# Mutating a minibinder against a bacterial pterin kinase

The target is bacterial 2-amino-4-hydroxy-6-hydroxymethyldihydropteridine diphosphokinase, an enzyme of folate synthesis.

Target sequence: MRIMRETMRGWLIWAILSETRLSGNSAMLVHFGLGSNLGDRHALLQNARTALAKQLVEFRESPIYESTPLLGMDQPSYFNQVVCGTTTLEPLALLRLCQTLEEQAGRVRAEHWGARTLDIDVLSYGAQVLSLPELTVPHPELPNRAFVLLPFKHLTPDWVHPGTGQMLDELWAQWQACTAEPQPTQVSE

Starting binder, 92 residues: NLEAVRRESRSLSNDELHGVIDEAEDLIEEAGGGEAGEHMEAVLAELRAELRRRPPSARSGYIPGRVNDMYLRRWRSALRLMYEQALARAAQ

A model of the two together, with the target as the first chain:
Amino acid sequence: MRIMRETMRGWLIWAILSETRLSGNSAMLVHFGLGSNLGDRHALLQNARTALAKQLVEFRESPIYESTPLLGMDQPSYFNQVVCGTTTLEPLALLRLCQTLEEQAGRVRAEHWGARTLDIDVLSYGAQVLSLPELTVPHPELPNRAFVLLPFKHLTPDWVHPGTGQMLDELWAQWQACTAEPQPTQVSE
Amino acid sequence: NLEAVRRESRSLSNDELHGVIDEAEDLIEEAGGGEAGEHMEAVLAELRAELRRRPPSARSGYIPGRVNDMYLRRWRSALRLMYEQALARAAQ
């Protein structure tokens, strides 16, 4: 927000410092990607949504999307969903939350290969571009994965990628033009 | 099958492809030979062929473990399932 009057210069400096301090503590709109293909996929996604909703204000969720198993493997289809809300948690705290929820969901055949039953990725953190050792935001594969793009578009269609300036519709059009992969389908409720 | 690996590996990012190659290499070492090991070597050959098709920049800057996204985890899980199935067939 810009103050246009010269008599407000002291207020402008104070407002900038206050906005900087408040922005450091202010609520950020964040998006998470959820995925499951092993175990009770609906229950696993529901448990994740319930836990995330406790940490977010104005929680919203997309429909669940379904895609075929990777490599033609004889296994359950993948379910994917995007959820969002506002938080004052820092990006690494969000990552730790995701990791905790994934661990609590457990693994299939943990003694043999330990495949996870639930995956949660941090997709966005306000309009920030972050490149931390353990966390890149926006998620670097967001533009390349229909199972992220479709639920994200459904949830926040006016989203603009803060790193590239591309609109979500532009990212979706690029995916459609470049991919040979089948498009995920929305799961009926 | 190896055709699906060849076709679908093209959708991996450079960092994801390196991670999938690492998983295939780990499974080959775990196998210590045998039919399951030979199957995973064929899978690895397809993944390495895909990496070679990409510009040279795809082979630099990789840091193991930095990328661990949902799609990479799906690929790792699929490869381990292939390996388990190959082990089961060899035990028949």

The binder meets the site mainly through helix 4, which lies against the target's acidic D119 and D121, its aromatic Y78 and F147, and a loop carrying L70, L71 and M73. Helix 1 also touches that loop, while the start of helix 2 sits beside the target's E141 and R145.

All structures and outcomes here are model predictions, and none has been checked by experiment. Each mutant is made from the running best and compared with it. Mutations always name binder residues.

## The middle of helix 4

The first mutant combines S11N and R74Y. The binder's S11 hydrogen-bonds to the target's E181 and, through its backbone, to R145. R74 rests on the target's Y78 and F147 and hydrogen-bonds to N80.

If we introduce this pair, we see much looser predicted binding. Y74 keeps the arginine's partners, but N11 merely touches the target's E181, and the binder's M70 slips away from L34, G35 and D119. The lost hydrogen bonds or the rigid new ring may be responsible.

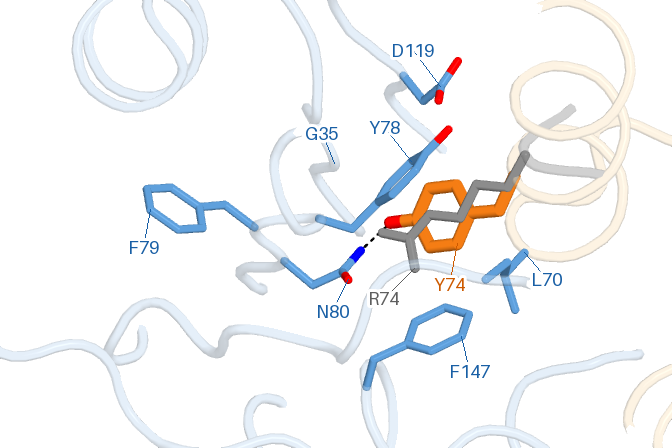
R74Y near the target's Y78, N80 and F147, with the old side chain gray, the new one orange and target residues blue. Only one of the repeated predictions is pictured each time, with dashes for its possible hydrogen bonds; the text goes by what most predictions agree on, which may be fewer bonds.

Next come V5F and R73E. The binder's V5 touches the target's L71, and R73 forms salt bridges with the target's E102, D119 and D121.

In this variant, predicted recognition of the target is far poorer than in the running best. No reliable bound arrangement emerges. A glutamate facing a cluster of carboxylates would probably be repelled, although the bulkier F5 could also interfere.

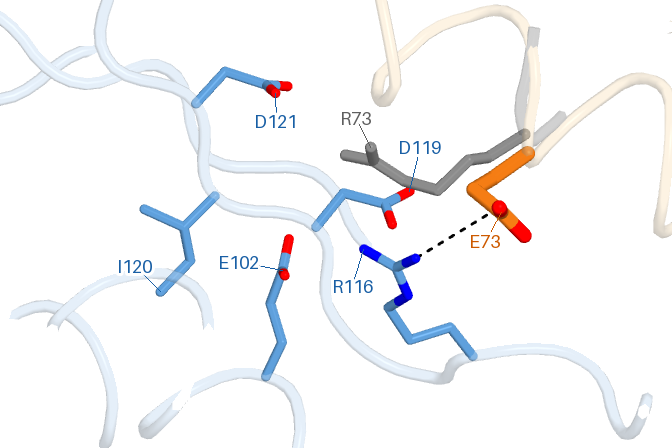
R73E beside the target's E102, R116, D119 and D121.

D69N and Y71H alter nearby positions on helix 4. D69 touches the target's H139, and Y71 lies against the target's L70, R145 and F147.

After these mutations, the binder is predicted to hold on far more loosely. N69 now touches the target's E141. H71 hydrogen-bonds to R145 but leaves L70 and F147, and the binder's M70 loses its backbone bond to the target's D121. A smaller, more polar ring may cover this hydrophobic surface poorly.

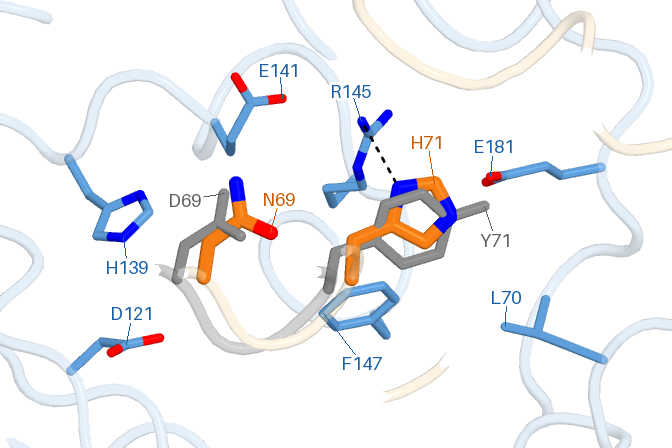
Y71H and D69N with the target's L70, H139, E141, R145 and F147.

R74K is paired with E84Q. R74 contacts the target's Y78, N80 and F147, while E84, farther along helix 4, forms a salt bridge with the target's R109 and touches W113.

What this pair does to predicted binding is weaken it. K74 keeps the same partners and Q84 stays on W113, but the bridge to R109 disappears, as does the one from the binder's R73 to the target's E102. Those lost charge pairs may explain the decline. The starting design remains the running best.

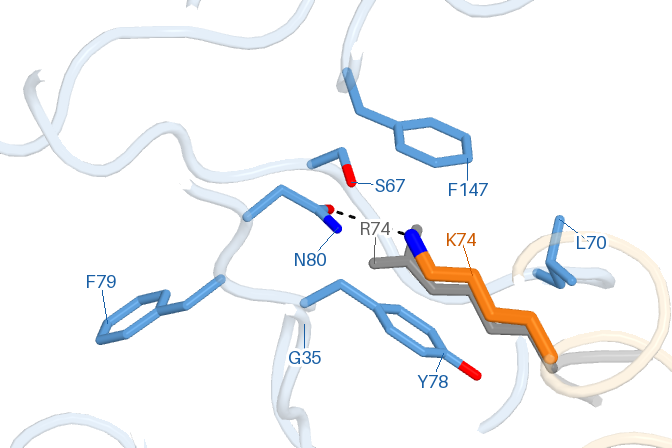
R74K near the target's Y78, N80 and F147.

## The start of helix 4 and the loop before it

N68F and L79I change two helix 4 residues at the fringe of the contact. N68 only grazes the target's R116, and L79 only grazes its L71.

If we introduce both, we see tighter predicted binding. The binder shifts, and F68 settles among the target's L123, L142, F147 and V148, also touching D121, H139, E141 and R145. I79 remains peripheral. Burying an aromatic ring in this partly hydrophobic pocket is the likely benefit, though the mutations are not tested separately. Both carry forward in the new running best.

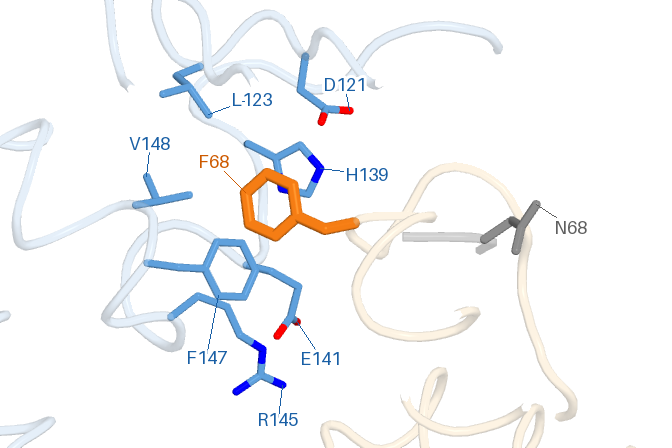
N68F among the target's L123, H139, F147 and V148, with the old binder laid onto the new pose.

The next mutant carries A4D and M70A. On helix 1, A4 touches the target's L71. M70 now lies against the target's Y78, N80, D119 and F147.

In this variant, predicted recognition is improved over the running best. D4 still touches L71, and A70 keeps only Y78. The binder's loop residue I63 gains contact with the target's T136 and H139, including a backbone hydrogen bond, while F68 gives up D121 and F147. Trimming the methionine may let this end of the helix seat differently, but D4 could contribute too. This mutant becomes the running best.

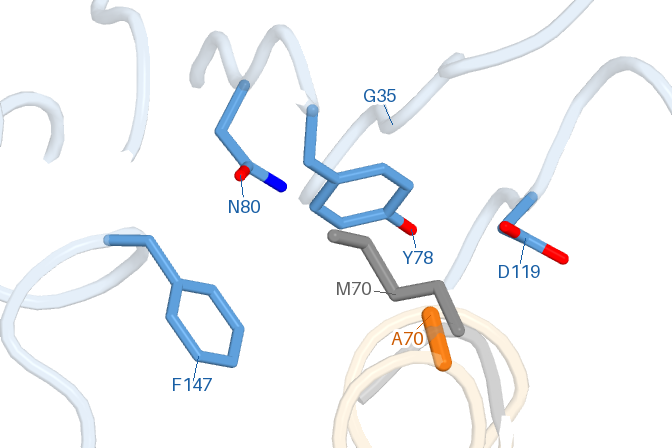
M70A near the target's Y78, N80, D119 and F147.

R66K comes with A78D. In the running best, R66 forms a salt bridge with the target's E102, lies against R116 and D119, and bonds through its backbone to D121. A78 touches the target's L71 and M73.

After this pair, the binder's predicted hold is much looser, and the model cannot place it with confidence. Lysine keeps the charge but lacks arginine's broad hydrogen-bonding tip, and aspartate would press a charge against greasy side chains. Either could be costly.

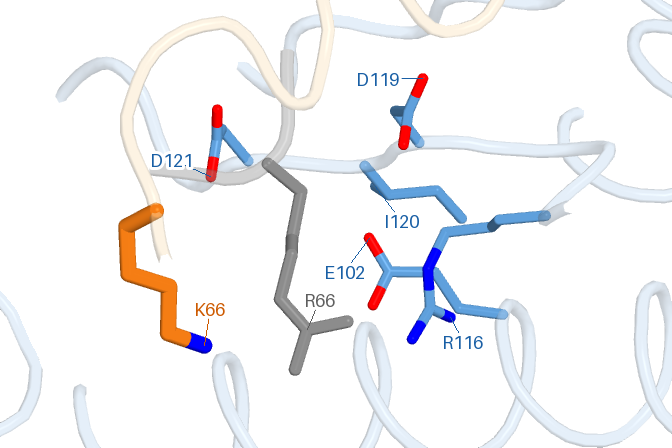
R66K near the target's E102, R116 and D119, with the variant laid onto the earlier design's pose.

Now consider S11D and V67A. The backbone of S11 bonds to the target's R145. V67 nestles against the target's G33, L34, D119, I120, D121 and F147, with a backbone bond to D121.

What these mutations do to predicted binding is weaken it greatly. D11 keeps its backbone bond but sits near the like-charged E181 of the target. A67 trades the valine's contacts for a backbone bond to H139, and the binder's I63 loses T136 and H139. Alanine may be too small for this spot, with repulsion at D11 adding to the cost.

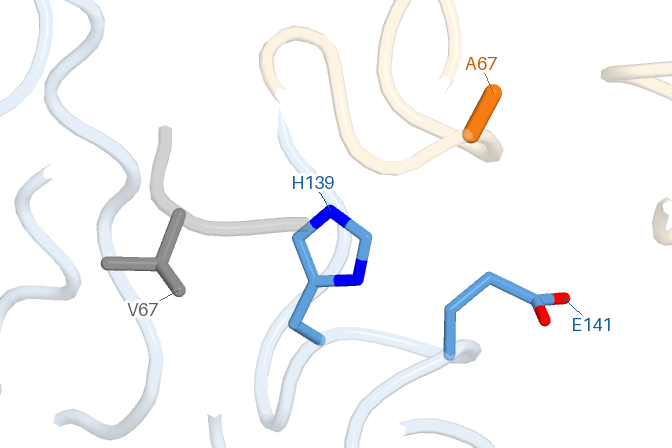
V67A near the target's H139 and E141, with the old binder laid onto the new pose.

V67Q replaces the same valine, seated on the target's strands, and Q85Y replaces a glutamine that touches the target's M73.

If we introduce them together, we see far looser predicted binding. No dependable pose is found. Glutamine is longer and more polar than valine, so along with the alanine result this suggests a snug hydrophobic fit at position 67. The effect of Y85 remains unresolved.

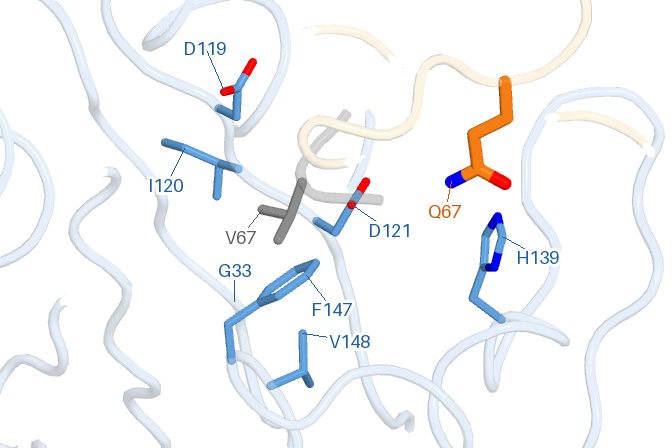
V67Q near the target's G33, D119, I120, D121 and F147, with the variant laid onto the earlier design's pose.

F68T is combined with Q85L. F68 occupies the pocket lined by the target's L123, H139, L142 and V148, and Q85 rests on M73.

In this variant, predicted recognition is much poorer than in the running best. The binder shifts: T68 has no lasting target contact, L85 only brushes M73, and I63 leaves the target's T136 and H139. Threonine is probably too short and polar to replace the buried ring.

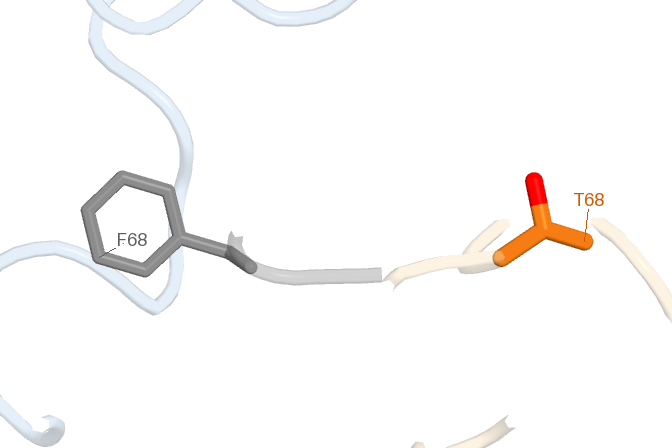
F68T with the old binder laid onto the new pose and no target residue close enough to be drawn.

I63V and R66E sit where the loop enters helix 4. I63 contacts the target's T136, H139 and P140, and R66 pairs with the target's E102.

After both mutations, the binder is expected to hold on far more loosely. The model offers no trustworthy complex. E66 would bring a negative charge toward the target's E102 and D119, and the shorter V63 might also cover less surface.

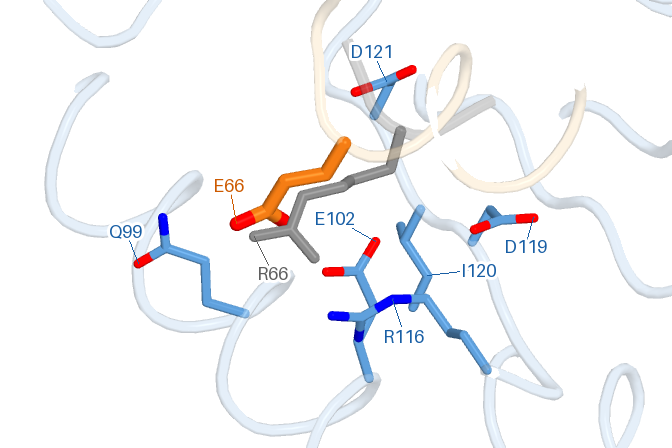
R66E near the target's E102, D119 and D121, with the variant laid onto the earlier design's pose.

## Around the target's L70, Y78 and R145

N1E changes the binder's first residue, which has no stable target contact. Its companion, Y71K, replaces the ring lying against the target's L70, R145 and F147.

What this pair does to predicted binding is weaken it sharply. The binder's placement becomes uncertain. Lysine would remove aromatic packing and put a positive charge beside R145, making it the likelier cause.

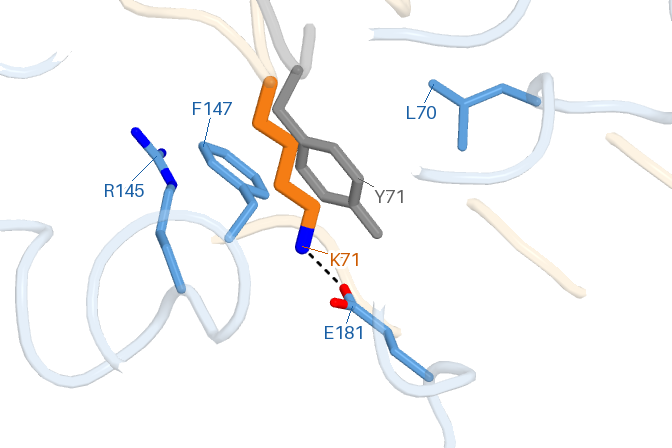
Y71K beside the target's L70, R145 and F147.

Y71G removes that ring altogether. It comes with R7L on helix 1, where the arginine only skims the target's A180.

If we introduce these mutations, we see much looser predicted binding, with no convincing pose. Glycine would leave a gap and could destabilize helix 4. Histidine, lysine and glycine all point to the value of a large aromatic side chain here, although each comes with a second mutation.

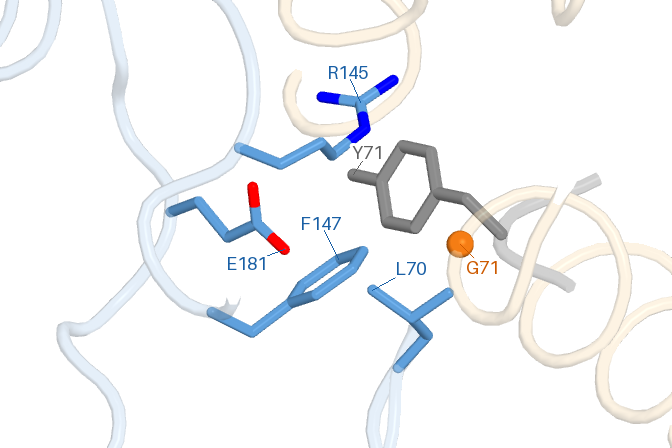
Y71G beside the target's L70, R145 and F147.

Next are E8H and A70K. The binder's E8 touches the target's L71 and hydrogen-bonds to its backbone, and A70 touches the target's Y78.

In this variant, predicted recognition is far poorer than in the running best. No bound arrangement is well supported. A long, charged lysine may not fit where methionine was accommodated and alanine accompanied a gain. H8 might also forfeit the bond to the target's backbone.

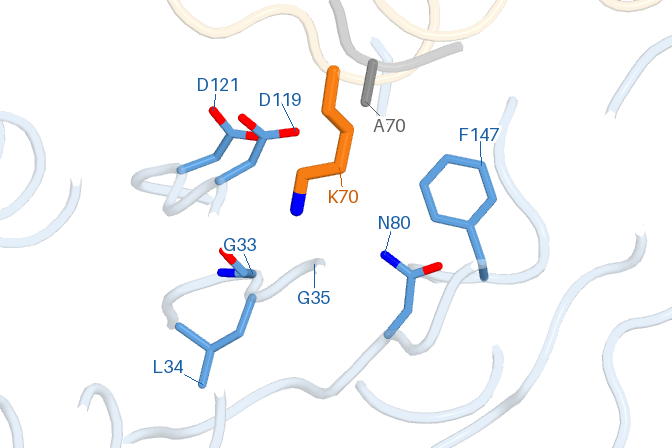
A70K near the target's G35, N80, D119, D121 and F147.

R66M and F68L alter the arginine paired with the target's E102 and the ring that reaches its L123, R145 and V148.

After this pair, the binder's predicted hold is much looser. The pose moves, leaving M66 just brushing the target's P133 and L68 just brushing D121, while I63 loses T136 and H139. Methionine cannot form the salt bridge, and leucine, though hydrophobic, may not fill the pocket as a ring does.

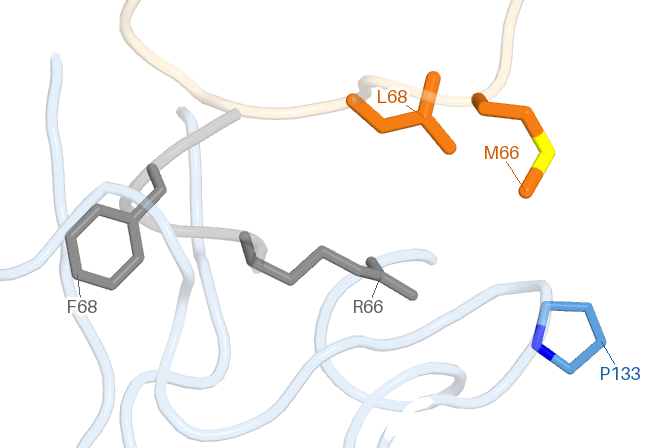
F68L and R66M with the target's P133, the old binder laid onto the new pose.

E16R accompanies M82I. On helix 2, E16 forms a salt bridge with the target's R145 but also lies near the like-charged E141. M82 touches the target's L71 and M73.

What these mutations do to predicted binding is weaken it greatly. The model settles on no reliable pose. R16 might suit E141, but it would turn attraction to R145 into repulsion, and the branched I82 may fit the target's loop less well than flexible methionine.

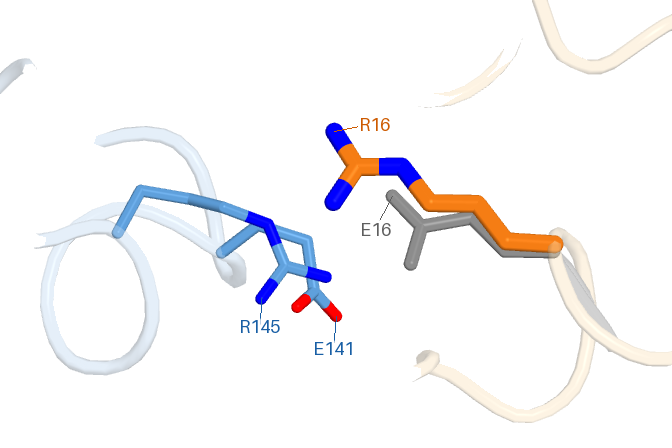
E16R near the target's E141 and R145, with the variant laid onto the earlier design's pose.

## What the predictions favor

The best design overall carries A4D, N68F, M70A and L79I. It is predicted to bind better than the starting design, with a confidently modelled interface.

Final binder: NLEDVRRESRSLSNDELHGVIDEAEDLIEEAGGGEAGEHMEAVLAELRAELRRRPPSARSGYIPGRVFDAYLRRWRSAIRLMYEQALARAAQ

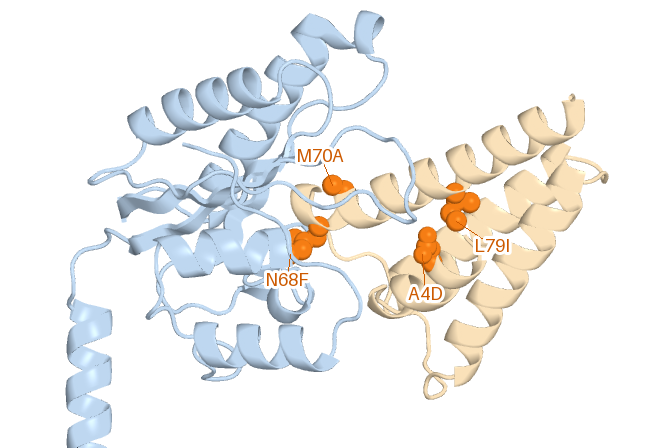
The whole final complex, with the target pale blue, the binder pale orange and side chains that differ from the start as orange spheres.

Because mutations come in pairs, preferences at single positions are inferences. The predictions favor an interface carried by helix 4: a compact valine at binder position 67 against the target's strands, a phenylalanine at 68 in the L123, L142 and V148 pocket, a small residue at 70, and a tyrosine at 71 against the target's L70, R145 and F147.

Around that core, they favor binder arginines at 66 and 73 facing the target's E102 and D119, R74 beside Y78, and E16 paired with R145. The binder's I63 covers the target's T136 and H139, while W75, A78 and M82 give the target's L70, L71 and M73 loop a nonpolar surface.

They argue against acidic side chains facing the target's carboxylates, positive charge beside its R145, new charges at binder positions 70 or 78, and giving up the rings at 68 and 71.